# Fitting a helical minibinder to a mycobacterial transcriptional regulator

A surface that mixes hydrocarbon with charge poses a chemical problem: a binder has to shield the nonpolar parts from water without stranding the charged groups beside them. The target here, a transcriptional regulator from Mycobacterium avium complex, presented such a site, with tryptophan and aliphatic side chains lying among lysines, arginine and glutamate on a largely helical face.

Target sequence: MEFWPTAAIRSALQGGDIATWKRIAGALKRDPYGRTARQVEEVLEGTRPYGIAKALWEVLERARTHLEANERAEVARHVRLLIDRSGLAPQEFASRIGVTAEELDGYLDGSTSPTAALMIRIRRLSDRFVKVKSARSAEAN

Starting binder sequence: GDEGMTIEEILAEFLRELRRLPREFLRELRKAKDPDEVEDLLLIYINKVLAARARYRRKRRRARR

Structure prediction before any mutation:
């Protein structure tokens, strides 16, 4: 983690060397919502977007967009696994959690994500159907 | 060839570079696909700005002598 005061980032905009810029750029890539990213954002809010400042805004926004897309894709994978585990057809799963088939498709392709509360409902439904399957298997012994 | 340039011409050349470089950067940024490429493009752009500033300072010092 990079530890520097916000004034050091401000100074880099005025005349920082390439070594300083490598550290800033790497920090933004690694964690576009981390401390350095927030410091860059703070410095840039009071700055007209020219030259290097504009480039930093574009890079930060790009890194955040990339991270957010990856996060939605990860949620989508989790939703798919929970549906698969339940043994329910996707249309029936959607009905039971109170969403349309189109809304569920959006969760699965990563264009949208469920709310946190809906994600809990999704998990609970999946858990319930796993337990029903296990109980039926035990009884068939 | 710097010996014949006025301070006004040196400044104009520098300002043309500063207008051109961000446009080139943004053009390349739109094509970039992954975070490593984005990082590389930013650093290349910053290096070019630093080099342009260094050239301007050198030429301006020589013209004032």
């Amino acid at each position: 983690m990079e530890f520097w005061p916000t004034a050091a980032i401000r100074s880099a905009l005025q005349g920082g060397d390439i070594a300083t810029w490598k550290r800033i750029a790497g920090a933004l890539k690694r964690d576009p919502y981390g401390r350095t990213a927030r410091q860059v954002e703070e410095v840039l809010e009071g700055t007209r977007p020219y030259g290097i400042a504009k480039a930093l805004w574009e890079v930060l926004e790009r890194a955040r967009t990339h991270l957010e897309a990856n996060e939605r894709a990860e949620v989508a994978r989790h939703v798919r696994l929970l549906i698969d585990r339940s043994g329910l057809a996707p249309q029936e799963f959607a009905s039971r959690i109170g969403v349309t088939a189109e809304e569920l498709d959006g969760y699965l392709d990563g264009s949208t994500s469920p709310t946190a509360a809906l994600m809990i409902r999704i998990r609970r439904l999946s858990d319930r159907f796993v337990k029903v399957k296990s109980a039926r298997s035990a009884e068939a012994n | 060839g710097d010996e014949g340039m006025t301070i006004e011409e040196i400044l104009a050349e520098f300002l043309r570079e500063l207008r051109r470089l961000p446009r080139e950067f943004l053009r390349e940024l739109r094509k970039a696909k992954d975070p490593d490429e984005v990082e590389d493009l930013l650093l290349i752009y910053i290096n070019k700005v630093l080099a342009a500033r260094a050239r301007y300072r050198r030429k301006r010092r020589r013209a004032r002598r």

All structures and binding changes described here were computed from predicted interfaces, and none was measured.

The 65-residue binder met the target with two helices. On the first, F25 and L26 rested against target A55 and E58, respectively. The second laid V38, L42, L43, Y45 and I46 across the nonpolar surface, while its D36 and E39 formed salt bridges with target K29. Each variant was made from the best design so far, the incumbent, and compared with it.

## Y to L at position 45

The Y45L variant was predicted to engage the target about as strongly as the starting design, which remained the incumbent. On the binder's second helix, tyrosine had covered target G51, I52 and A55 and hydrogen-bonded to the G51 backbone. Leucine only grazed A55. The hydrogen bond therefore seemed dispensable, although shifts in packing elsewhere may have compensated.

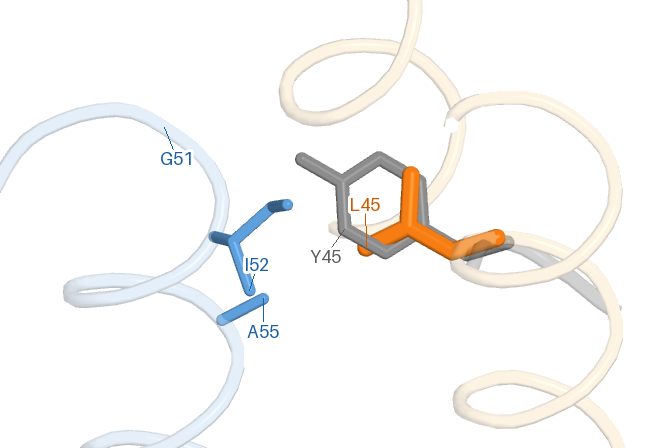
Y45L is shown beside target G51, I52 and A55, with the old side chain gray, the new one orange and target residues blue. Only one of the repeated predictions is pictured each time, with dashes for its possible hydrogen bonds; some don't hold up in repeat predictions, and the text doesn't count them.

## R to Y at position 53

When R53Y was introduced, modelled binding was greatly weakened. The arginine, farther along the second helix, had only brushed target L13, Q14, G15 and I52, yet the tyrosine variant could not be placed reliably on the target. Such light contacts did not explain so large a loss.

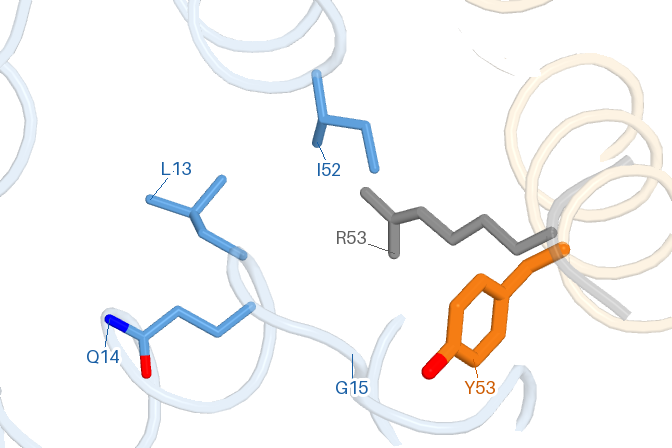
R53Y is shown with target L13, Q14, G15 and I52.

## L to Y at position 43

In the prediction, L43Y looked like a far worse binder than the incumbent. Leucine had nestled against target W21, K22 and A25 from the second helix, and tyrosine left no dependable bound arrangement. Its larger, rigid ring and polar hydroxyl may have been hard to accommodate against that target helix.

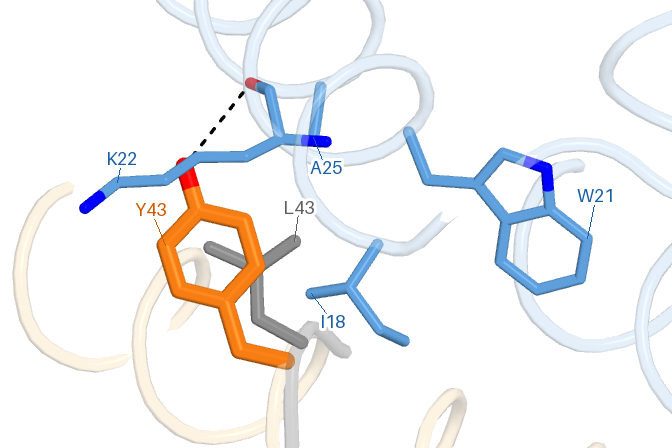
L43Y is shown with target I18, W21, K22 and A25.

## I to R at position 46

Against the incumbent, I46R was computed to be much weaker. The second-helix isoleucine had lain against target W21 and I52, whereas the arginine variant yielded no trustworthy complex. A likely cause was the cost of pulling a charged group out of water onto a hydrophobic patch.

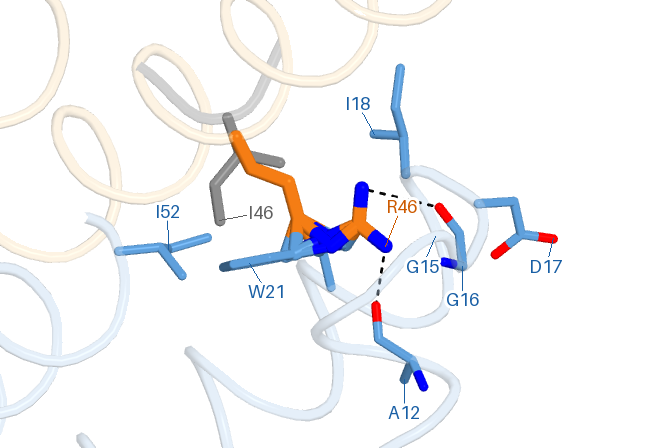
I46R is shown with nearby target residues, including I18, W21 and I52.

## N to D at position 47

The model suggested that N47D left affinity about where it was, and the mutation was not kept. Asparagine on the second helix had leaned on target I18, which the similarly sized but charged aspartate scarcely reached. Binder Y45 also lost its hydrogen bond to target G51, again with no evident net cost.

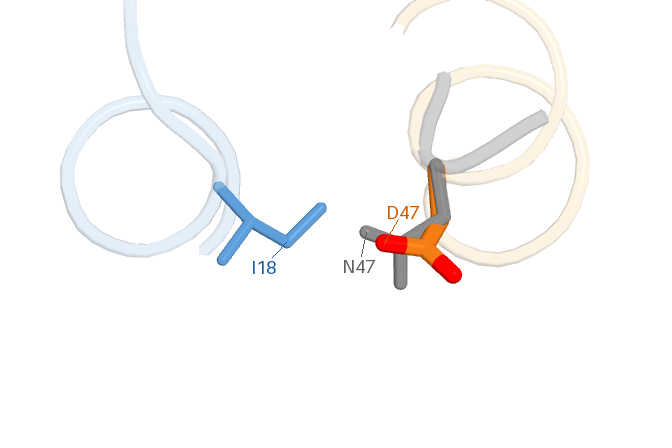
N47D is shown with target I18.

## P to L at position 22

The P22L variant was predicted to engage the target more strongly, and it became the incumbent. Proline on the first helix had made no lasting contact, but leucine reached target K54. Elsewhere, binder L29 gained contact with target E58, and binder L42 lost target A55.

Lysine carries its charge at the end of a hydrocarbon stalk, so it can offer leucine a nonpolar partner. That packing may have supplied the gain, though removing proline could also have favored the helix.

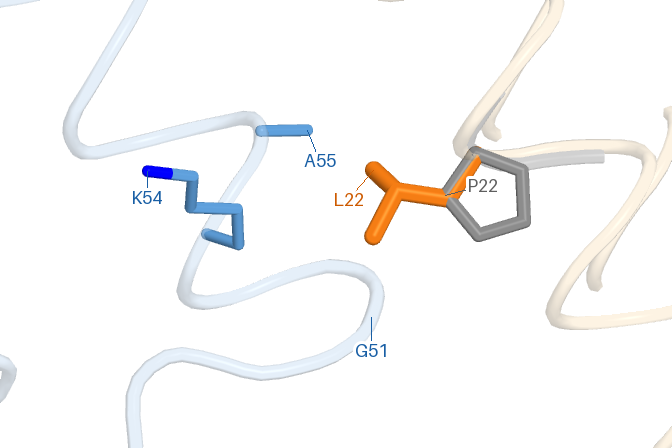
P22L is shown with target G51, K54 and A55.

## R to I at position 19

When R19I was added to the incumbent, now carrying L22, predicted binding was essentially unchanged. Neither side chain at this first-helix position held a steady contact with the target, so the added hydrophobic surface apparently had nothing to cover. Arginine stayed.

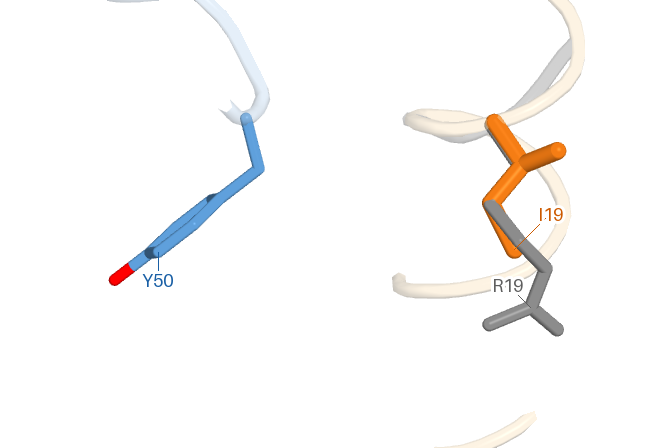
R19I is shown with target Y50.

## V to A at position 49

The modelled V49A variant looked like a worse binder than the incumbent. Valine had reached from the second helix to target I52, and alanine fell short. New packing by binder F25 and L42 did not make up the difference, suggesting that valine's extra methyl groups gave useful cover to the target isoleucine.

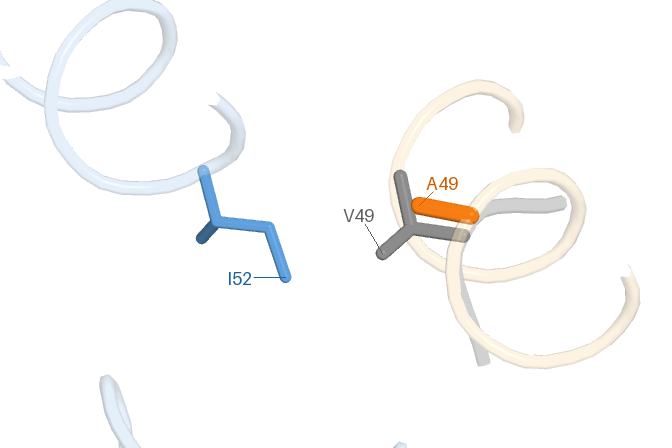
V49A is shown with target I52.

## R to L at position 53

Compared with the incumbent, R53L was far weaker in predicted binding. Leucine kept none of arginine's glancing contacts with target L13, Q14, G15 and I52, and binder Y45 stopped packing against target G51. An aliphatic replacement had now fared as poorly as an aromatic one, hinting that arginine's charge or reach mattered.

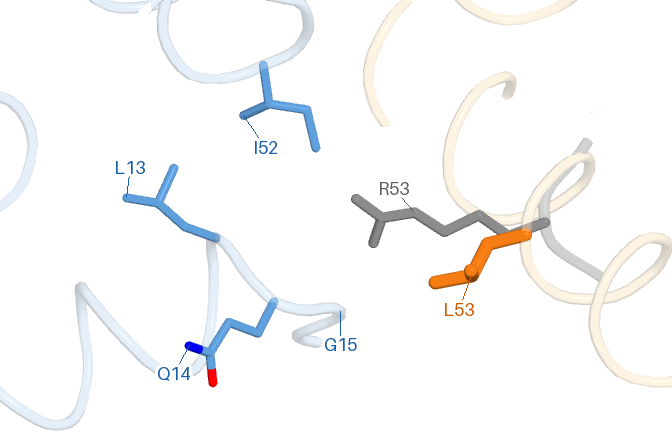
R53L is shown with target L13, Q14, G15 and I52.

## L to E at position 43

The model suggested that L43E left affinity much lower than before. Glutamate formed a salt bridge with target K22 but gave up leucine's packing against target W21 and A25, and other contacts rearranged. An exposed ion pair competes with water and probably could not repay the lost nonpolar contact. Together with the tyrosine result, this pointed to a preference for a medium-sized aliphatic side chain.

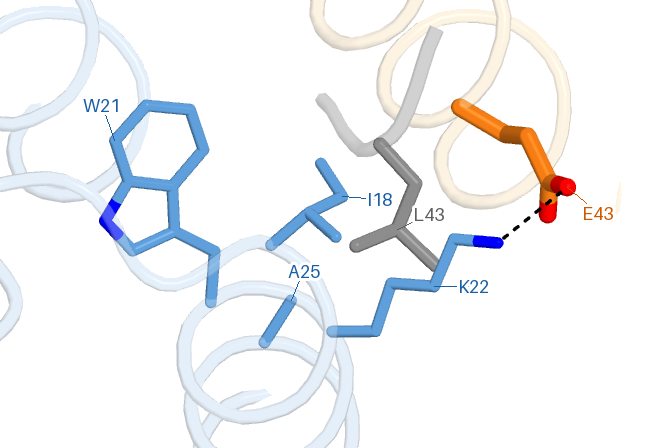
L43E is shown with target I18, W21, K22 and A25.

## L to V at position 18

The L18V variant was computed to engage the target about as strongly as the incumbent and was not carried forward. Leucine on the first helix had lacked a stable partner, while valine met target Y50, as did binder L15 and R19. However, binder Y45 and V49 both lost their packing on target I52. Gains on one helix seemed to cancel losses on the other.

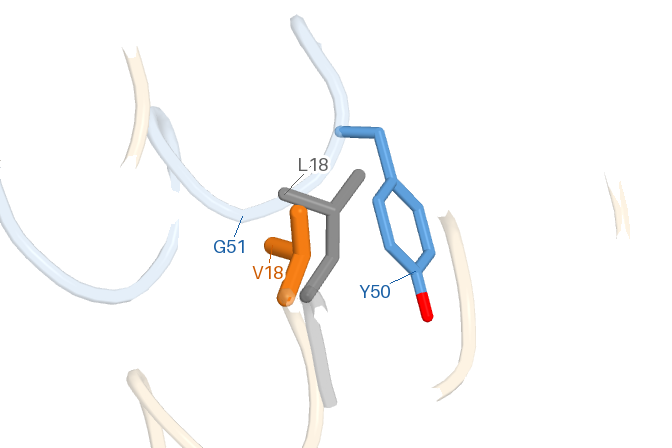
L18V is shown with target Y50 and G51.

## Y to H at position 45

With Y45H in the incumbent, predicted binding was weakened. Histidine only skimmed target G51 and A55, losing tyrosine's hydrogen bond and its contact with target I52. Leucine had given up similar contacts without penalty in the starting design, so histidine's greater polarity was a more plausible cause than the missing bond.

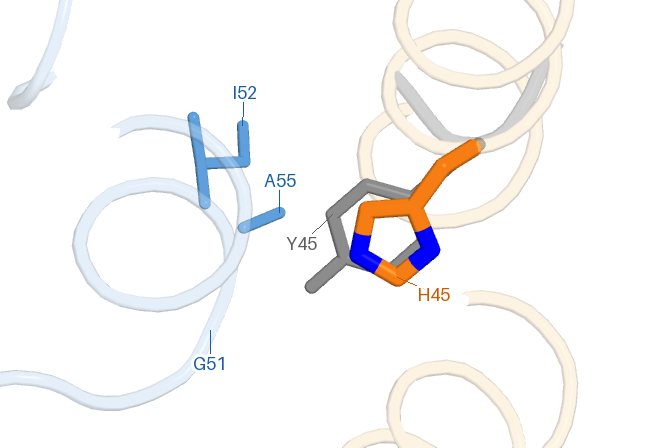
Y45H is shown with target G51, I52 and A55.

## L to R at position 29

L29R looked, as modelled, like a much worse binder than the incumbent. The first-helix leucine had rested on target E58 while its backbone hydrogen-bonded to target R62. Arginine made a salt bridge with E58 but lost that hydrogen bond and brought its positive charge close to R62. Binder L43 also came away from target W21 and A25. Repulsion and disturbed packing probably outweighed the new ion pair.

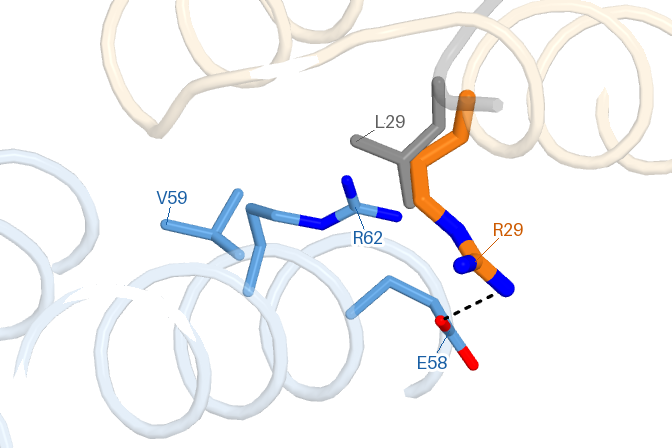
L29R is shown with target E58, V59 and R62.

## L to M at position 50

Set against the incumbent, L50M was roughly equivalent in predicted binding, so leucine remained. From the second helix, leucine had lightly touched target G16, D17 and I18, and the more flexible methionine settled against D17. Nonpolar contact with a charged loop residue presumably offered little reward.

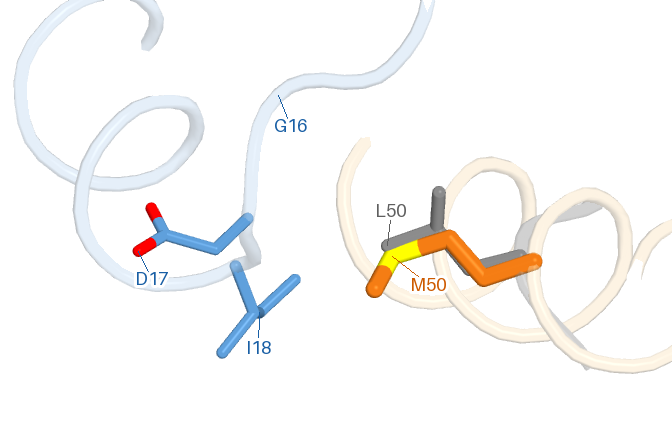
L50M is shown with target G16, D17 and I18.

## F to N at position 25

The model put affinity far lower after F25N. Phenylalanine on the first helix had covered target A55, which asparagine hardly reached, and extra contacts by binder L22 and L26 did not rescue the variant. Alanine's small side chain leaves room for a bulky partner, and a short polar amide probably filled that space poorly.

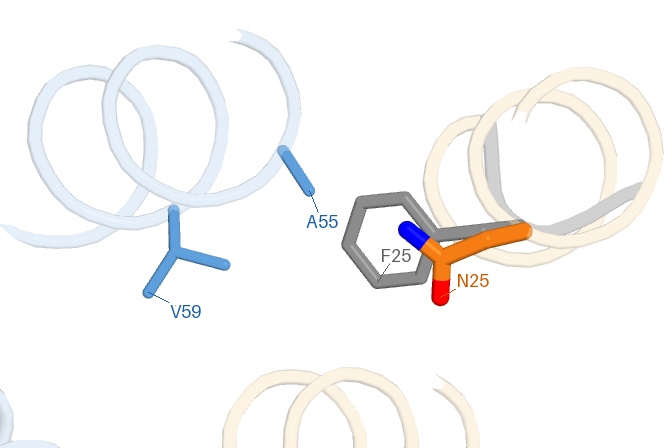
F25N is shown with target A55 and V59.

## R to H at position 53

The R53H variant was predicted to engage the target far less strongly than the incumbent. Histidine lost arginine's faint contacts with target L13, Q14, G15 and I52, and binder N47 left target I18. Histidine is shorter and mostly uncharged at neutral pH, so a need for a long cationic side chain would fit every replacement tried here. The contacts themselves left the reason unresolved.

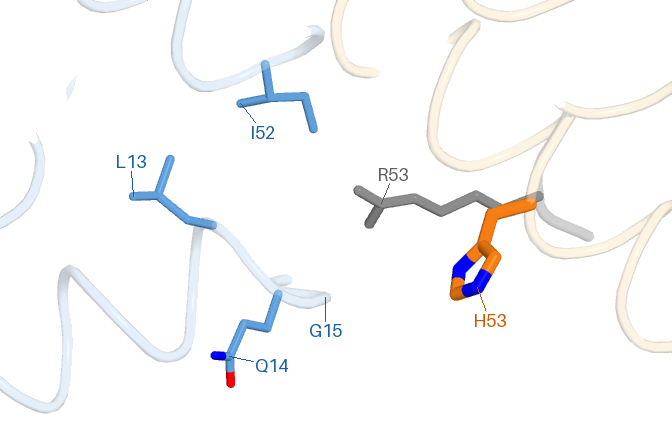
R53H is shown with target L13, Q14, G15 and I52.

## L to F at position 42

When L42F was introduced, predicted binding improved, and this variant became the incumbent. Leucine on the second helix had been packing only against target V59. Phenylalanine kept that contact and extended to target W21, A25, A55 and L56, with smaller adjustments elsewhere. Its broad ring appeared to fill a hydrophobic hollow between target helices that leucine had left partly empty.

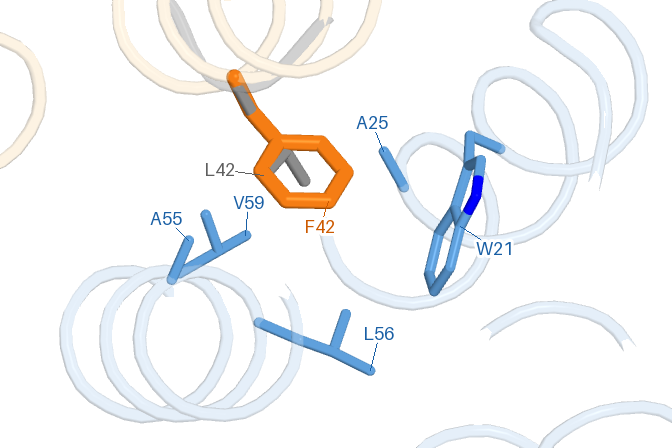
L42F is shown with target W21, A25, A55, L56 and V59.

## R to E at position 57

In the model, R57E looked like neither a better nor a worse binder than the incumbent, and it was not kept. Neither residue at this second-helix position made sustained contact with the target. Tolerance of a charge reversal here suggested that the sensitivity at binder position 53 was local, and not a matter of overall charge.

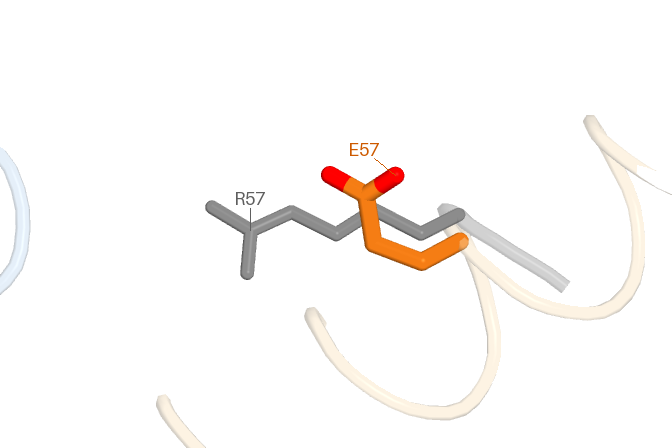
R57E is shown with no target residue close enough to be drawn.

## The final design and what the target wants

The best design overall carried P to L at position 22 and L to F at position 42. It was predicted to bind far better than the starting design, with a confidently modelled interface.

Final binder sequence: GDEGMTIEEILAEFLRELRRLLREFLRELRKAKDPDEVEDLFLIYINKVLAARARYRRKRRRARR

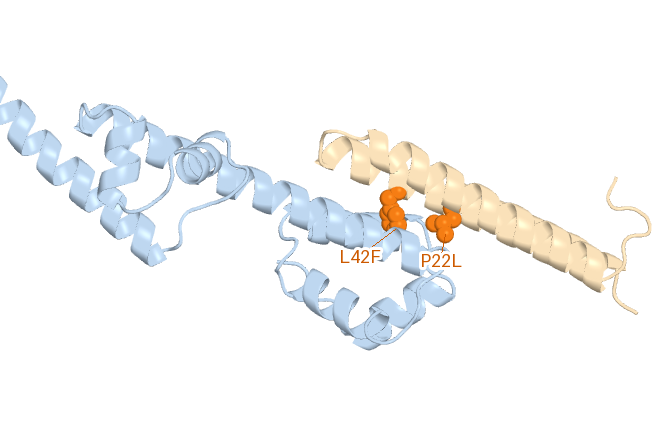
The final complex is shown with the target pale blue, the binder pale orange and the mutated side chains, L22 and F42, as orange spheres.

The predictions favored a nonpolar center with side chains sized to their places. On the binder's second helix, that meant an aromatic F42 spanning target W21 and V59, an aliphatic L43 and I46 against target W21, and V49 reaching target I52. Binder position 45 accepted tyrosine or leucine more readily than histidine. On the first helix, they favored L22 against target K54, a bulky hydrophobic F25 over target A55, and an uncharged L29 beside target E58 and R62.

At the edges, the predictions favored keeping binder R53 despite its sparse contacts. The salt bridges from binder D36 and E39 to target K29 persisted, though their value was never tested. The mutations to avoid were those that put charge into packing positions, even when a salt bridge formed, that shrank V49 or made F25 small and polar, or that placed tyrosine at binder position 43.